A single tryptophan, set in a strand and followed by a short loop, marked the binding site on this bacterial DUF5678 domain-containing protein. The binder was a nanobody, numbered here sequentially rather than by an antibody scheme. Nothing was measured at the bench: every structure and outcome came from computational prediction.

Target: MPDSSRIISGKKFMWDGVVYPTQEEAQGVVEKYRKDNFEVESEEEENQFLVYTRRAVKEIVLDGKPPA

Starting nanobody: EVQLLESGGGLVQAGDSLRLSCAASGRTSSINQMGWFRQAPGKEREFVAAINLIIGTTYYADSVKGRFTISRDNAKNTVYLQMNSLKPEDTAIYYCAASREIINLRSQYTPDYSYWGQGTQVTVSS

Modelled complex:
């Protein structure tokens, strides 16, 4: 079972819970997430592709609380 | 400051269908994933279904797969749970939940969801 999260460069990335069967499908999903301002890391594991995401935060505090 | 409001619950007979709705209001642009959970009397809240609002992928608990369908409206402010072939064991309070993050779509861990509705009762008589 893929890990539910990963720490990459000190940032927590979350697996989206889907195992993609091809690199093409995973890349299409990566592009969709990036258009919505997510940081995205894809990984290949045993000919299966995993996508880990993190919302890209620009250090703007809009609701009075800092991001986690 | 996201509010979730479930509707569509009621009393039905086994074999019937119901459609639940969950309307999100407030800062809805911050919601990226939504799901349904349910809780029968004396039992822990259990996962039913989830949808990733960015890419549209869905996931279902085994007990409802093939009978229930989660979907969303075009504005992505409302999700639905179409419940077909209802059984008495589906009797529960159904809760809508939402996350500000993309989380493991298969996650049944309730703290992974930041926002919760008040619930709507579904009762299925035999």
């Amino acid at each position: 079972m893929p890990d539910s999260s990963r720490i990459i460069s000190g940032k927590k990335f979350m697996w989206d819970g889907v195992v993609y069967p091809t690199q093409e499908e995973a890349q299409g999903v990566v592009e969709k997430y990036r258009k919505d301002n997510f940081e995205v890391e894809s990984e290949e594991e045993e000919n299966q592709f995993l996508v880990y995401t993190r919302r890209a935060v620009k250090e703007i505090v809009l609701d009075g609380k800092p991001p986690a | 400051e996201v509010q979730l409001l479930e509707s569509g619950g009621g009393l039905v007979q086994a074999g019937d269908s119901l459609r639940l709705s969950c309307a999100a209001s407030g800062r809805t642009s911050s919601i990226n994933q939504m799901g349904w959970f349910r809780q029968a009397p004396g039992k822990e809240r259990e996962f039913v279904a989830a949808i990733n609002l960015i890419i549209g992928t869905t996931y279902y608990a085994d007990s409802v797969k093939g009978r229930f369908t989660i979907s969303r409206d075009n504005a992505k402010n409302t999700v639905y749970l179409q419940m077909n072939s209802l059984k008495p064991e589906d009797t529960a309070i159904y809760y809508c939940a939402a996350s500000r993050e993309i989380i493991n779509l298969r996650s049944q861990y309730t703290p992974d969801y930041s926002y919760w509705g008040q619930g709507t009762q579904v009762t299925v008589s035999s």

At the outset, the nanobody's CDR3 paired its backbone with the target's Trp15 and Asp16. From CDR2, Ile54 and Ile55 lay against the target helix bearing Tyr33, to which Asn52 made a hydrogen bond. Each round altered the best nanobody so far, called the working design.

## Round 1: positions 27 and 106

Tyrosine was put in place of Arg27, which had no steady contact, and isoleucine in place of Arg106, which grazed the target's Trp15 and Gly17. The pair was a predicted loss for binding and was dropped. No reliable pose emerged, and neither arginine could be singled out.

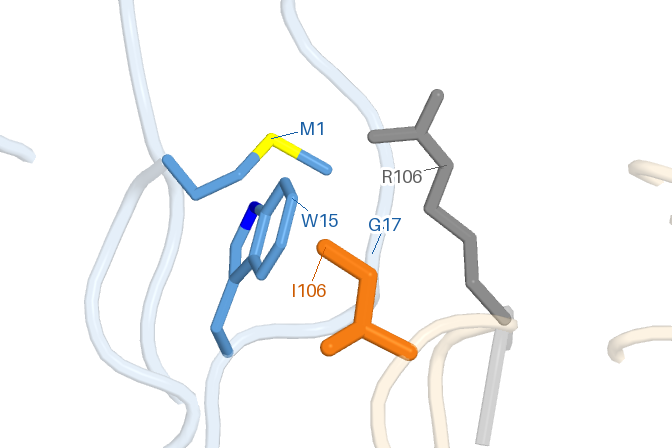
Isoleucine (orange) in place of Arg106 (gray), overlaid on the earlier pose near the target's Met1, Trp15 and Gly17 (blue). Each close-up shows one of several predicted models, with close polar atoms joined by dashes; some don't hold up in repeat predictions, and the text doesn't count them.

## Round 2: position 104

Alanine went in place of CDR3's Asn104, which packed against the target's Trp15 and shared a backbone hydrogen bond with it. Under this substitution the modelled interface became weaker, and asparagine stayed. The pose was uncertain. Alanine can make the same backbone bond, so the side chain probably helped through packing or loop shape.

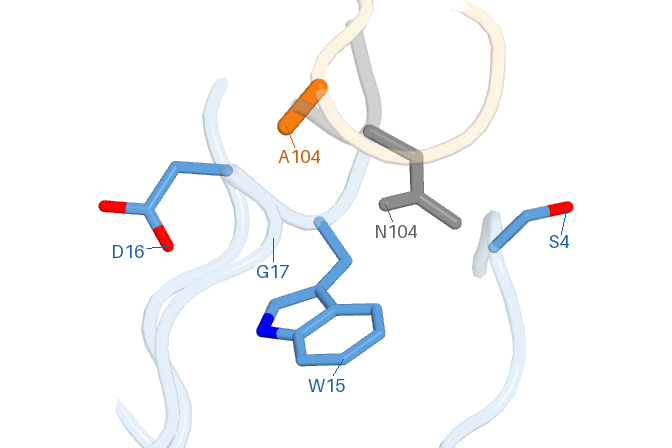
Alanine in place of Asn104, with the target's Ser4, Trp15, Asp16 and Gly17.

## Round 3: positions 100, 104 and 114

CDR3 received glutamine in place of Arg100, aspartate in place of Asn104 and aspartate in place of Ser114. Arg100 had brushed the target's Arg55, Asn104 lay on Trp15, and Ser114 had no steady partner. The substitutions boosted predicted affinity and entered the working design.

Gln100 packed against the target's Lys58 and Glu59 and hydrogen-bonded to the Glu59 backbone. Asp104 kept the Trp15 contacts and added a hydrogen bond to Ser4, while Asp114 lightly touched Lys58, Val61 and Gly64. Less positive charge near Arg55 and Lys58 may have helped, though no substitution was isolated.

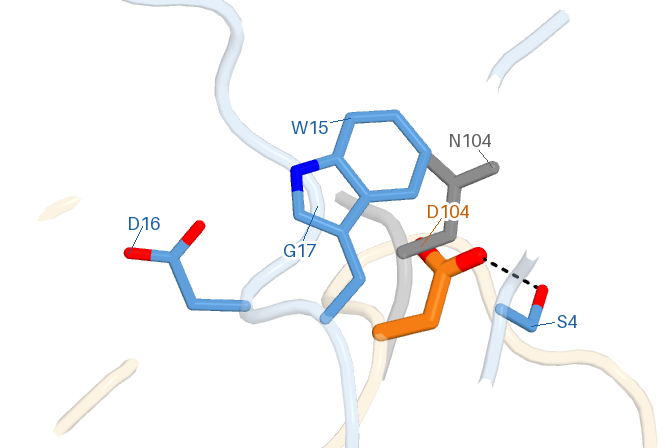
Aspartate in place of Asn104, with the target's Ser4, Trp15, Asp16 and Gly17.

## Round 4: positions 32, 54 and 104

Glutamine went in place of Asn32, phenylalanine in place of Ile54 and isoleucine in place of Asp104. The old residues touched, respectively, the target's Phe38, its Tyr33 and Asp36, and its Ser4 and Trp15. The combination was a large predicted loss for binding and was discarded. The model could not place it confidently; crowding near the helix or lost polarity at 104 could have been responsible.

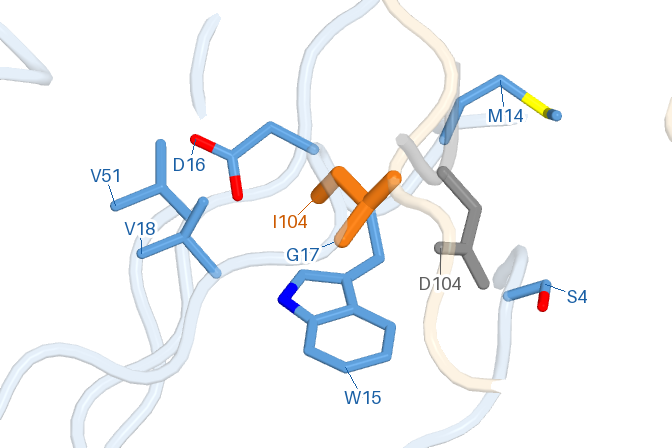
Isoleucine in place of Asp104, overlaid on the earlier pose near the target's Ser4, Trp15 and Gly17.

## Round 5: positions 55, 102 and 106

Tryptophan was tried in place of Ile55, with serine in place of both Ile102 and Arg106. Ile55 had rested on the target's Val29, Lys32 and Tyr33, Ile102 on Asp16, Tyr33 and Phe38, and Arg106 on Trp15. The computed interface became much weaker, and none was kept. No dependable pose remained. Tryptophan may have been too bulky for the helix face, or serine too small and polar to cover the aromatic rings.

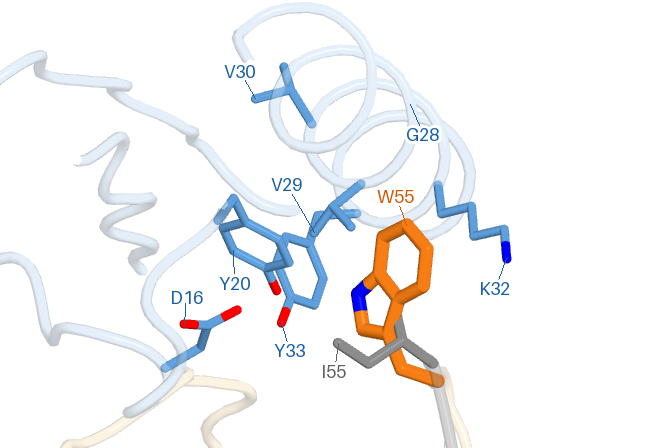
Tryptophan in place of Ile55, overlaid on the earlier pose near the target's Val29, Lys32 and Tyr33.

## Round 6: positions 101, 103 and 112

This round placed aspartate in place of Glu101, arginine in place of Ile103 and tyrosine in place of Asp112. Glu101 had formed a salt bridge with the target's Lys58 and a hydrogen bond to the Arg55 backbone. Ile103 packed on Met14, which Asp112 grazed. The substitutions compromised predicted affinity and were set aside.

Asp101 paired with Arg55 instead, Arg103 only skimmed Met14 through Asp16, and Tyr112 had no steady contact. The binder's Asp104 also lost its bond to Ser4. Glutamate's reach and isoleucine's nonpolar fit to methionine plausibly both mattered.

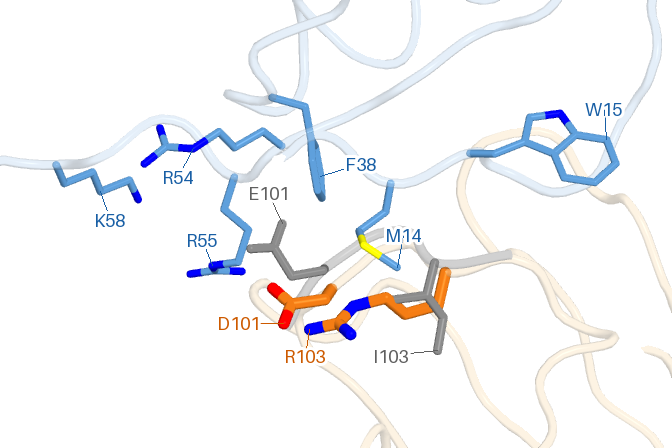
Aspartate in place of Glu101 and arginine in place of Ile103, with the target's Met14, Trp15, Arg55 and Lys58.

## Round 7: position 33

Glutamate went in place of the binder's Gln33, a CDR1 residue without steady target contact. This was a large predicted loss for binding, and glutamine stayed. No trustworthy pose was found, and the contacts offered no explanation.

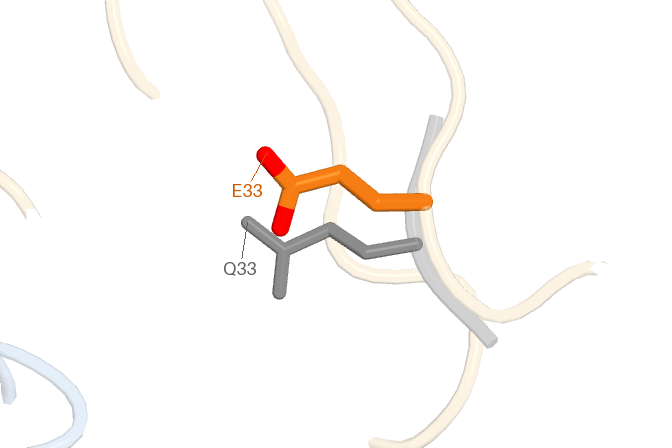
Glutamate in place of Gln33, with no target residue close enough to draw.

## Round 8: position 56

CDR2 received aspartate in place of Gly56, which had no steady partner. The modelled interface became neither stronger nor weaker, and the working design stood. Asp56 also stayed clear of the target. A salt bridge appeared between the binder's Asp114 and the target's Lys58, without evident benefit.

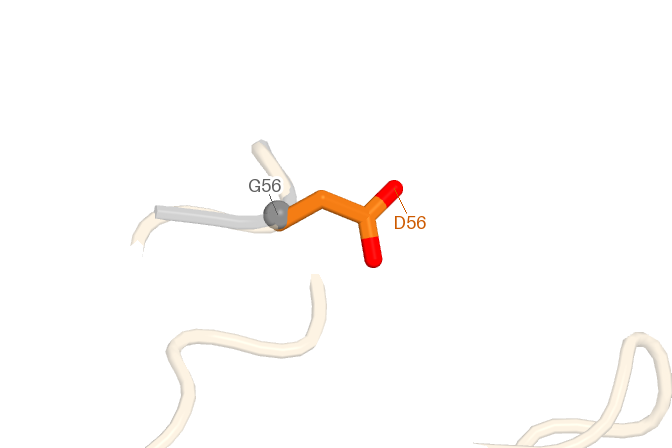
Aspartate in place of Gly56, with no target residue close enough to draw.

## Round 9: position 109

Proline was put in place of CDR3's Tyr109, which made no steady contact. The substitution raised predicted affinity and was carried forward.

Pro109 had no partner either, but contacts shifted elsewhere. The binder's Ser30 met the target's Glu59, Tyr59 bonded to the Asp16 backbone, and Glu101 packed on Met14. Meanwhile Ile102 left Tyr33, and Asp104 lost its hydrogen bonds to Ser4 and Trp15. Proline restricts the backbone and may have favored a better-fitting loop shape.

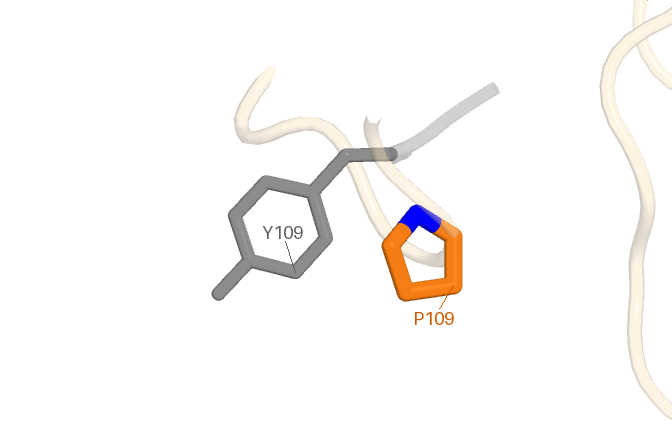
Proline in place of Tyr109, with no target residue close enough to draw.

## Round 10: positions 27, 104 and 107

Glutamate went in place of Arg27, asparagine in place of Asp104 and isoleucine in place of Ser107. By now Arg27 formed a salt bridge with the target's Glu59, Asp104 lay against Gly17, and Ser107 brushed Ser4. The set was a heavy predicted loss for binding and was rejected. The pose was unresolved, but facing Glu59 with a like charge was a plausible contributor.

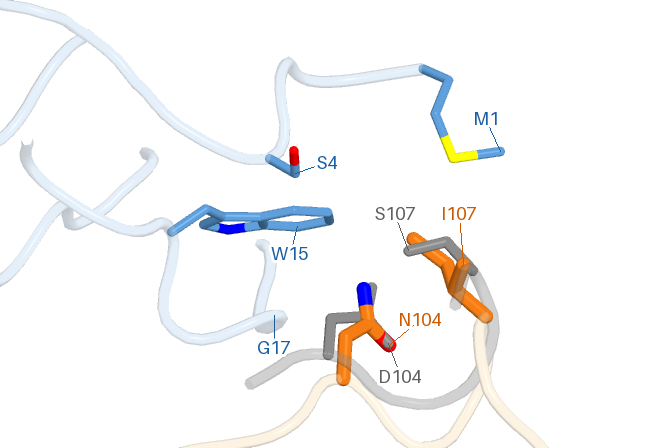
Asparagine in place of Asp104 and isoleucine in place of Ser107, with the target's Ser4, Trp15 and Gly17.

## Round 11: positions 104, 112 and 114

Leucine was tried in place of Asp104, arginine in place of Asp112 and threonine in place of Asp114. These aspartates had, in turn, packed on the target's Gly17, grazed Lys65 and packed on Val61. The computed interface became far weaker, and all were retained as aspartates. No convincing pose formed. The sharp rise in positive charge may have suited this lysine-bearing surface poorly.

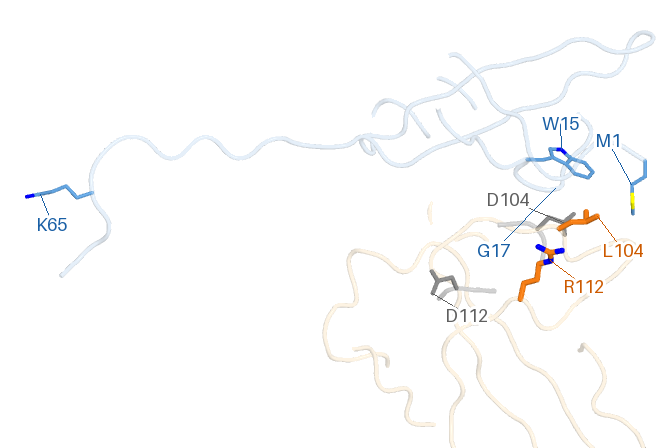
Leucine in place of Asp104 and arginine in place of Asp112, with the target's Trp15, Gly17 and Lys65.

## Round 12: positions 30 and 104

Glycine went in place of Ser30, which lay against the target's Glu59, and proline in place of Asp104, beside Gly17. The pair severely compromised predicted affinity and was dropped.

Gly30 merely brushed Arg55, while Pro104 packed on Ser4 and Trp15. The binder's Ile54 lost the target's Lys32, and framework residues Arg45 and Tyr95 lost Pro66 and Pro67. Both substitutions change backbone freedom, which may explain such distant effects.

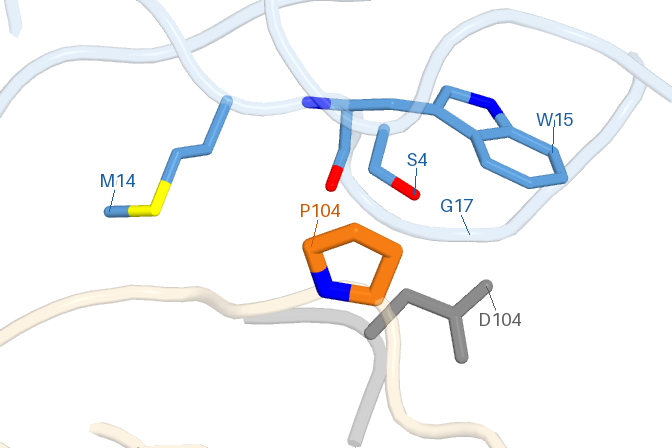
Proline in place of Asp104, with the target's Ser4, Met14, Trp15 and Gly17.

## Round 13: positions 32, 100 and 104

The binder received aspartate in place of Asn32, arginine in place of Gln100 and asparagine in place of Asp104. The old residues touched, respectively, the target's Phe38, its Lys58 and Glu59, and its Gly17. This was a large predicted loss for binding and was not adopted.

Asp32 formed a salt bridge with Arg55 and Asn104 packed on Trp15 and Gly17, but Arg100 found no steady partner. The pose shifted: the binder's Ile102 regained Tyr33, while Ser30, Arg45 and Ile54 lost contacts. The new salt bridge apparently could not offset these losses.

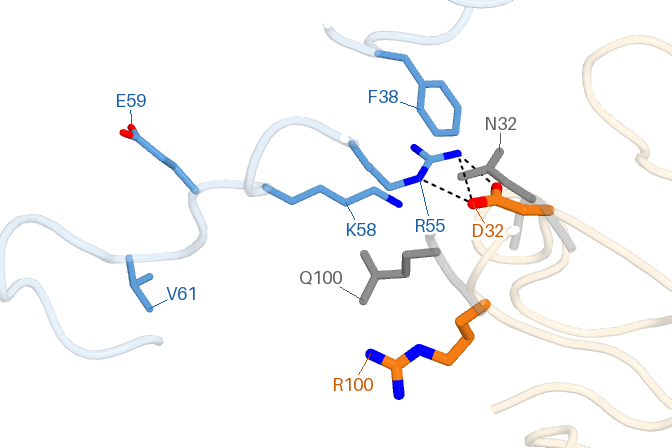
Arginine in place of Gln100 and aspartate in place of Asn32, with the target's Phe38, Arg55, Lys58 and Glu59.

## Round 14: positions 32, 100 and 107

Aspartate in place of Asn32 and arginine in place of Gln100 again altered the contacts with the target's Phe38, Lys58 and Glu59. With them came asparagine in place of Ser107, which grazed Ser4. The modelled interface became much weaker, and the working design was unchanged.

Asn107 brushed Met1 and Trp15, and the same salt bridge, shift and lost contacts recurred. This implicated the shared pair, without separating its members.

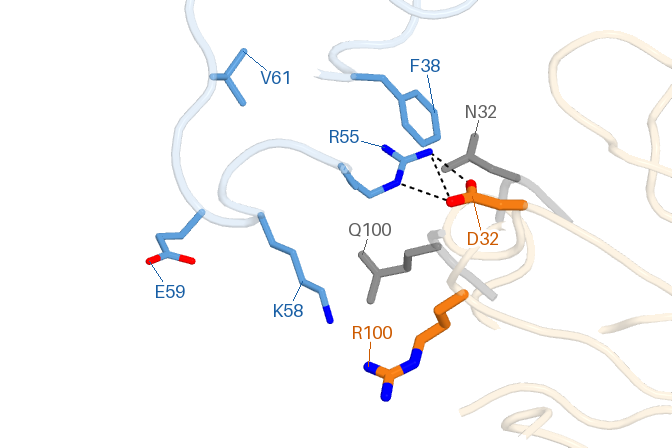
Arginine in place of Gln100 and aspartate in place of Asn32, with the target's Phe38, Arg55, Lys58 and Glu59.

## Round 15: position 100

Leucine went in place of Gln100, which packed on the target's Lys58 and Glu59 and bonded to the Glu59 backbone. The substitution sharply reduced predicted affinity, so glutamine stayed. The model settled on no clear pose. Leucine offers similar bulk but no side-chain hydrogen bonding, suggesting that glutamine's amide was important.

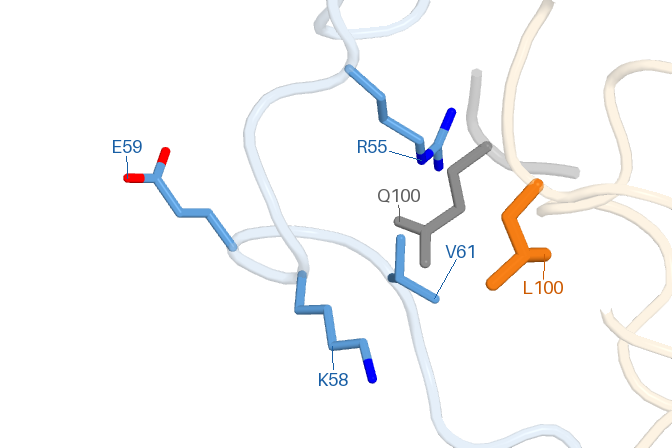
Leucine in place of Gln100, with the target's Arg55, Lys58, Glu59 and Val61.

## Round 16: positions 32 and 33

CDR1 received serine in place of Asn32, which lay on the target's Phe38, and glutamate in place of Gln33, which had no steady partner. The pair was a predicted gain for binding and joined the working design.

Ser32 kept Phe38 and hydrogen-bonded to Arg55, and the binder's Gln100 gained a backbone hydrogen bond to that arginine. Glu33 made no steady contact. Having fared badly alone in round 7, it seemed to depend on context, perhaps on the compact Ser32 or on Pro109.

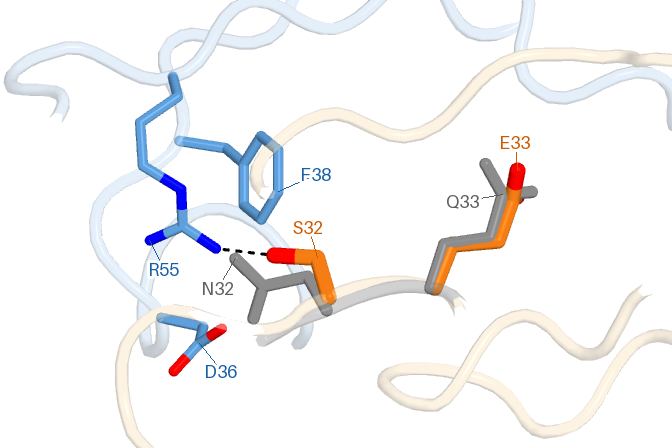
Serine in place of Asn32 and glutamate in place of Gln33, with the target's Asp36, Phe38 and Arg55.

## Round 17: positions 30, 101 and 115

Threonine went in place of Ser30, valine in place of Glu101 and aspartate in place of Tyr115. Ser30 had grazed the target's Arg55 and Glu59, Glu101 engaged Met14, Arg55 and Lys58, and Tyr115 packed on Val61. The computed interface became far weaker, and the set was discarded.

Thr30 and Val101 only brushed Arg55, and Asp115 had no steady contact. The binder's Arg27 lost Glu59, while Arg45 and Tyr95 lost the target's prolines. Removing glutamate's polar bonds and tyrosine's ring probably loosened the hold on this segment.

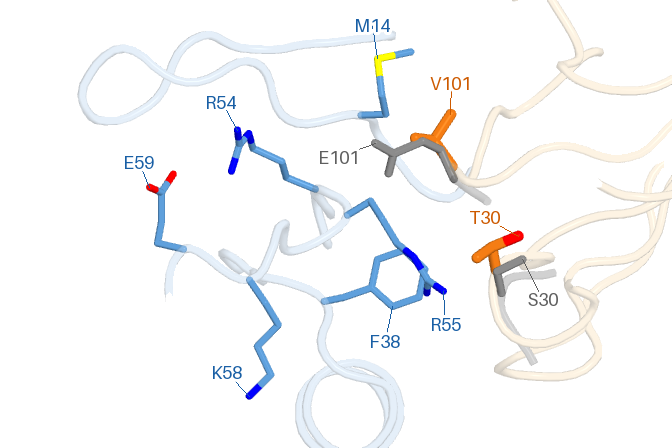
Valine in place of Glu101 and threonine in place of Ser30, with the target's Met14, Arg55, Lys58 and Glu59.

## What the target asked of a binder

The best design came from round 16 and carried Ser32, Glu33, Gln100, Asp104, Pro109 and Asp114. Its interface was confidently modelled, and its predicted binding far surpassed that of the starting nanobody.

Final nanobody: EVQLLESGGGLVQAGDSLRLSCAASGRTSSISEMGWFRQAPGKEREFVAAINLIIGTTYYADSVKGRFTISRDNAKNTVYLQMNSLKPEDTAIYYCAASQEIIDLRSQPTPDYDYWGQGTQVTVSS

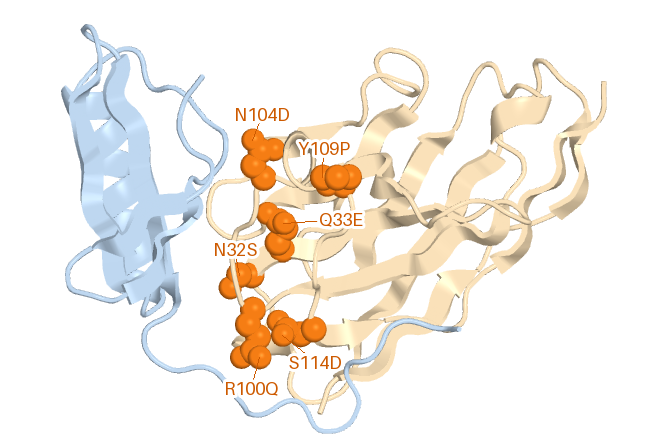
The final complex, with the target pale blue, the binder pale orange and the side chains that differ from the start as orange spheres.

Around the target's Arg55, Lys58 and Glu59, the predictions favored well-placed polar groups on the binder: small Ser32, neutral Gln100, long acidic Glu101 and basic Arg27. They favored isoleucines at 54, 55, 102 and 103 over the target's helix, Phe38 and Met14, with Asn52 bonding to Tyr33. The binder's Asp104 sat beside Gly17, and Pro109 appeared to help indirectly. Toward the target's tail, the binder's Asp114 and Tyr115 met Val61, while Arg45, Tyr95 and Trp116 covered the prolines.

The predictions disfavored leucine at 100 and alanine at 104, each tested alone. Combinations also fared poorly when they made 104 nonpolar, shortened Glu101, replaced the contacting isoleucines, reversed the charge at 27 or paired Asp32 with Arg100, although the individual costs remained uncertain.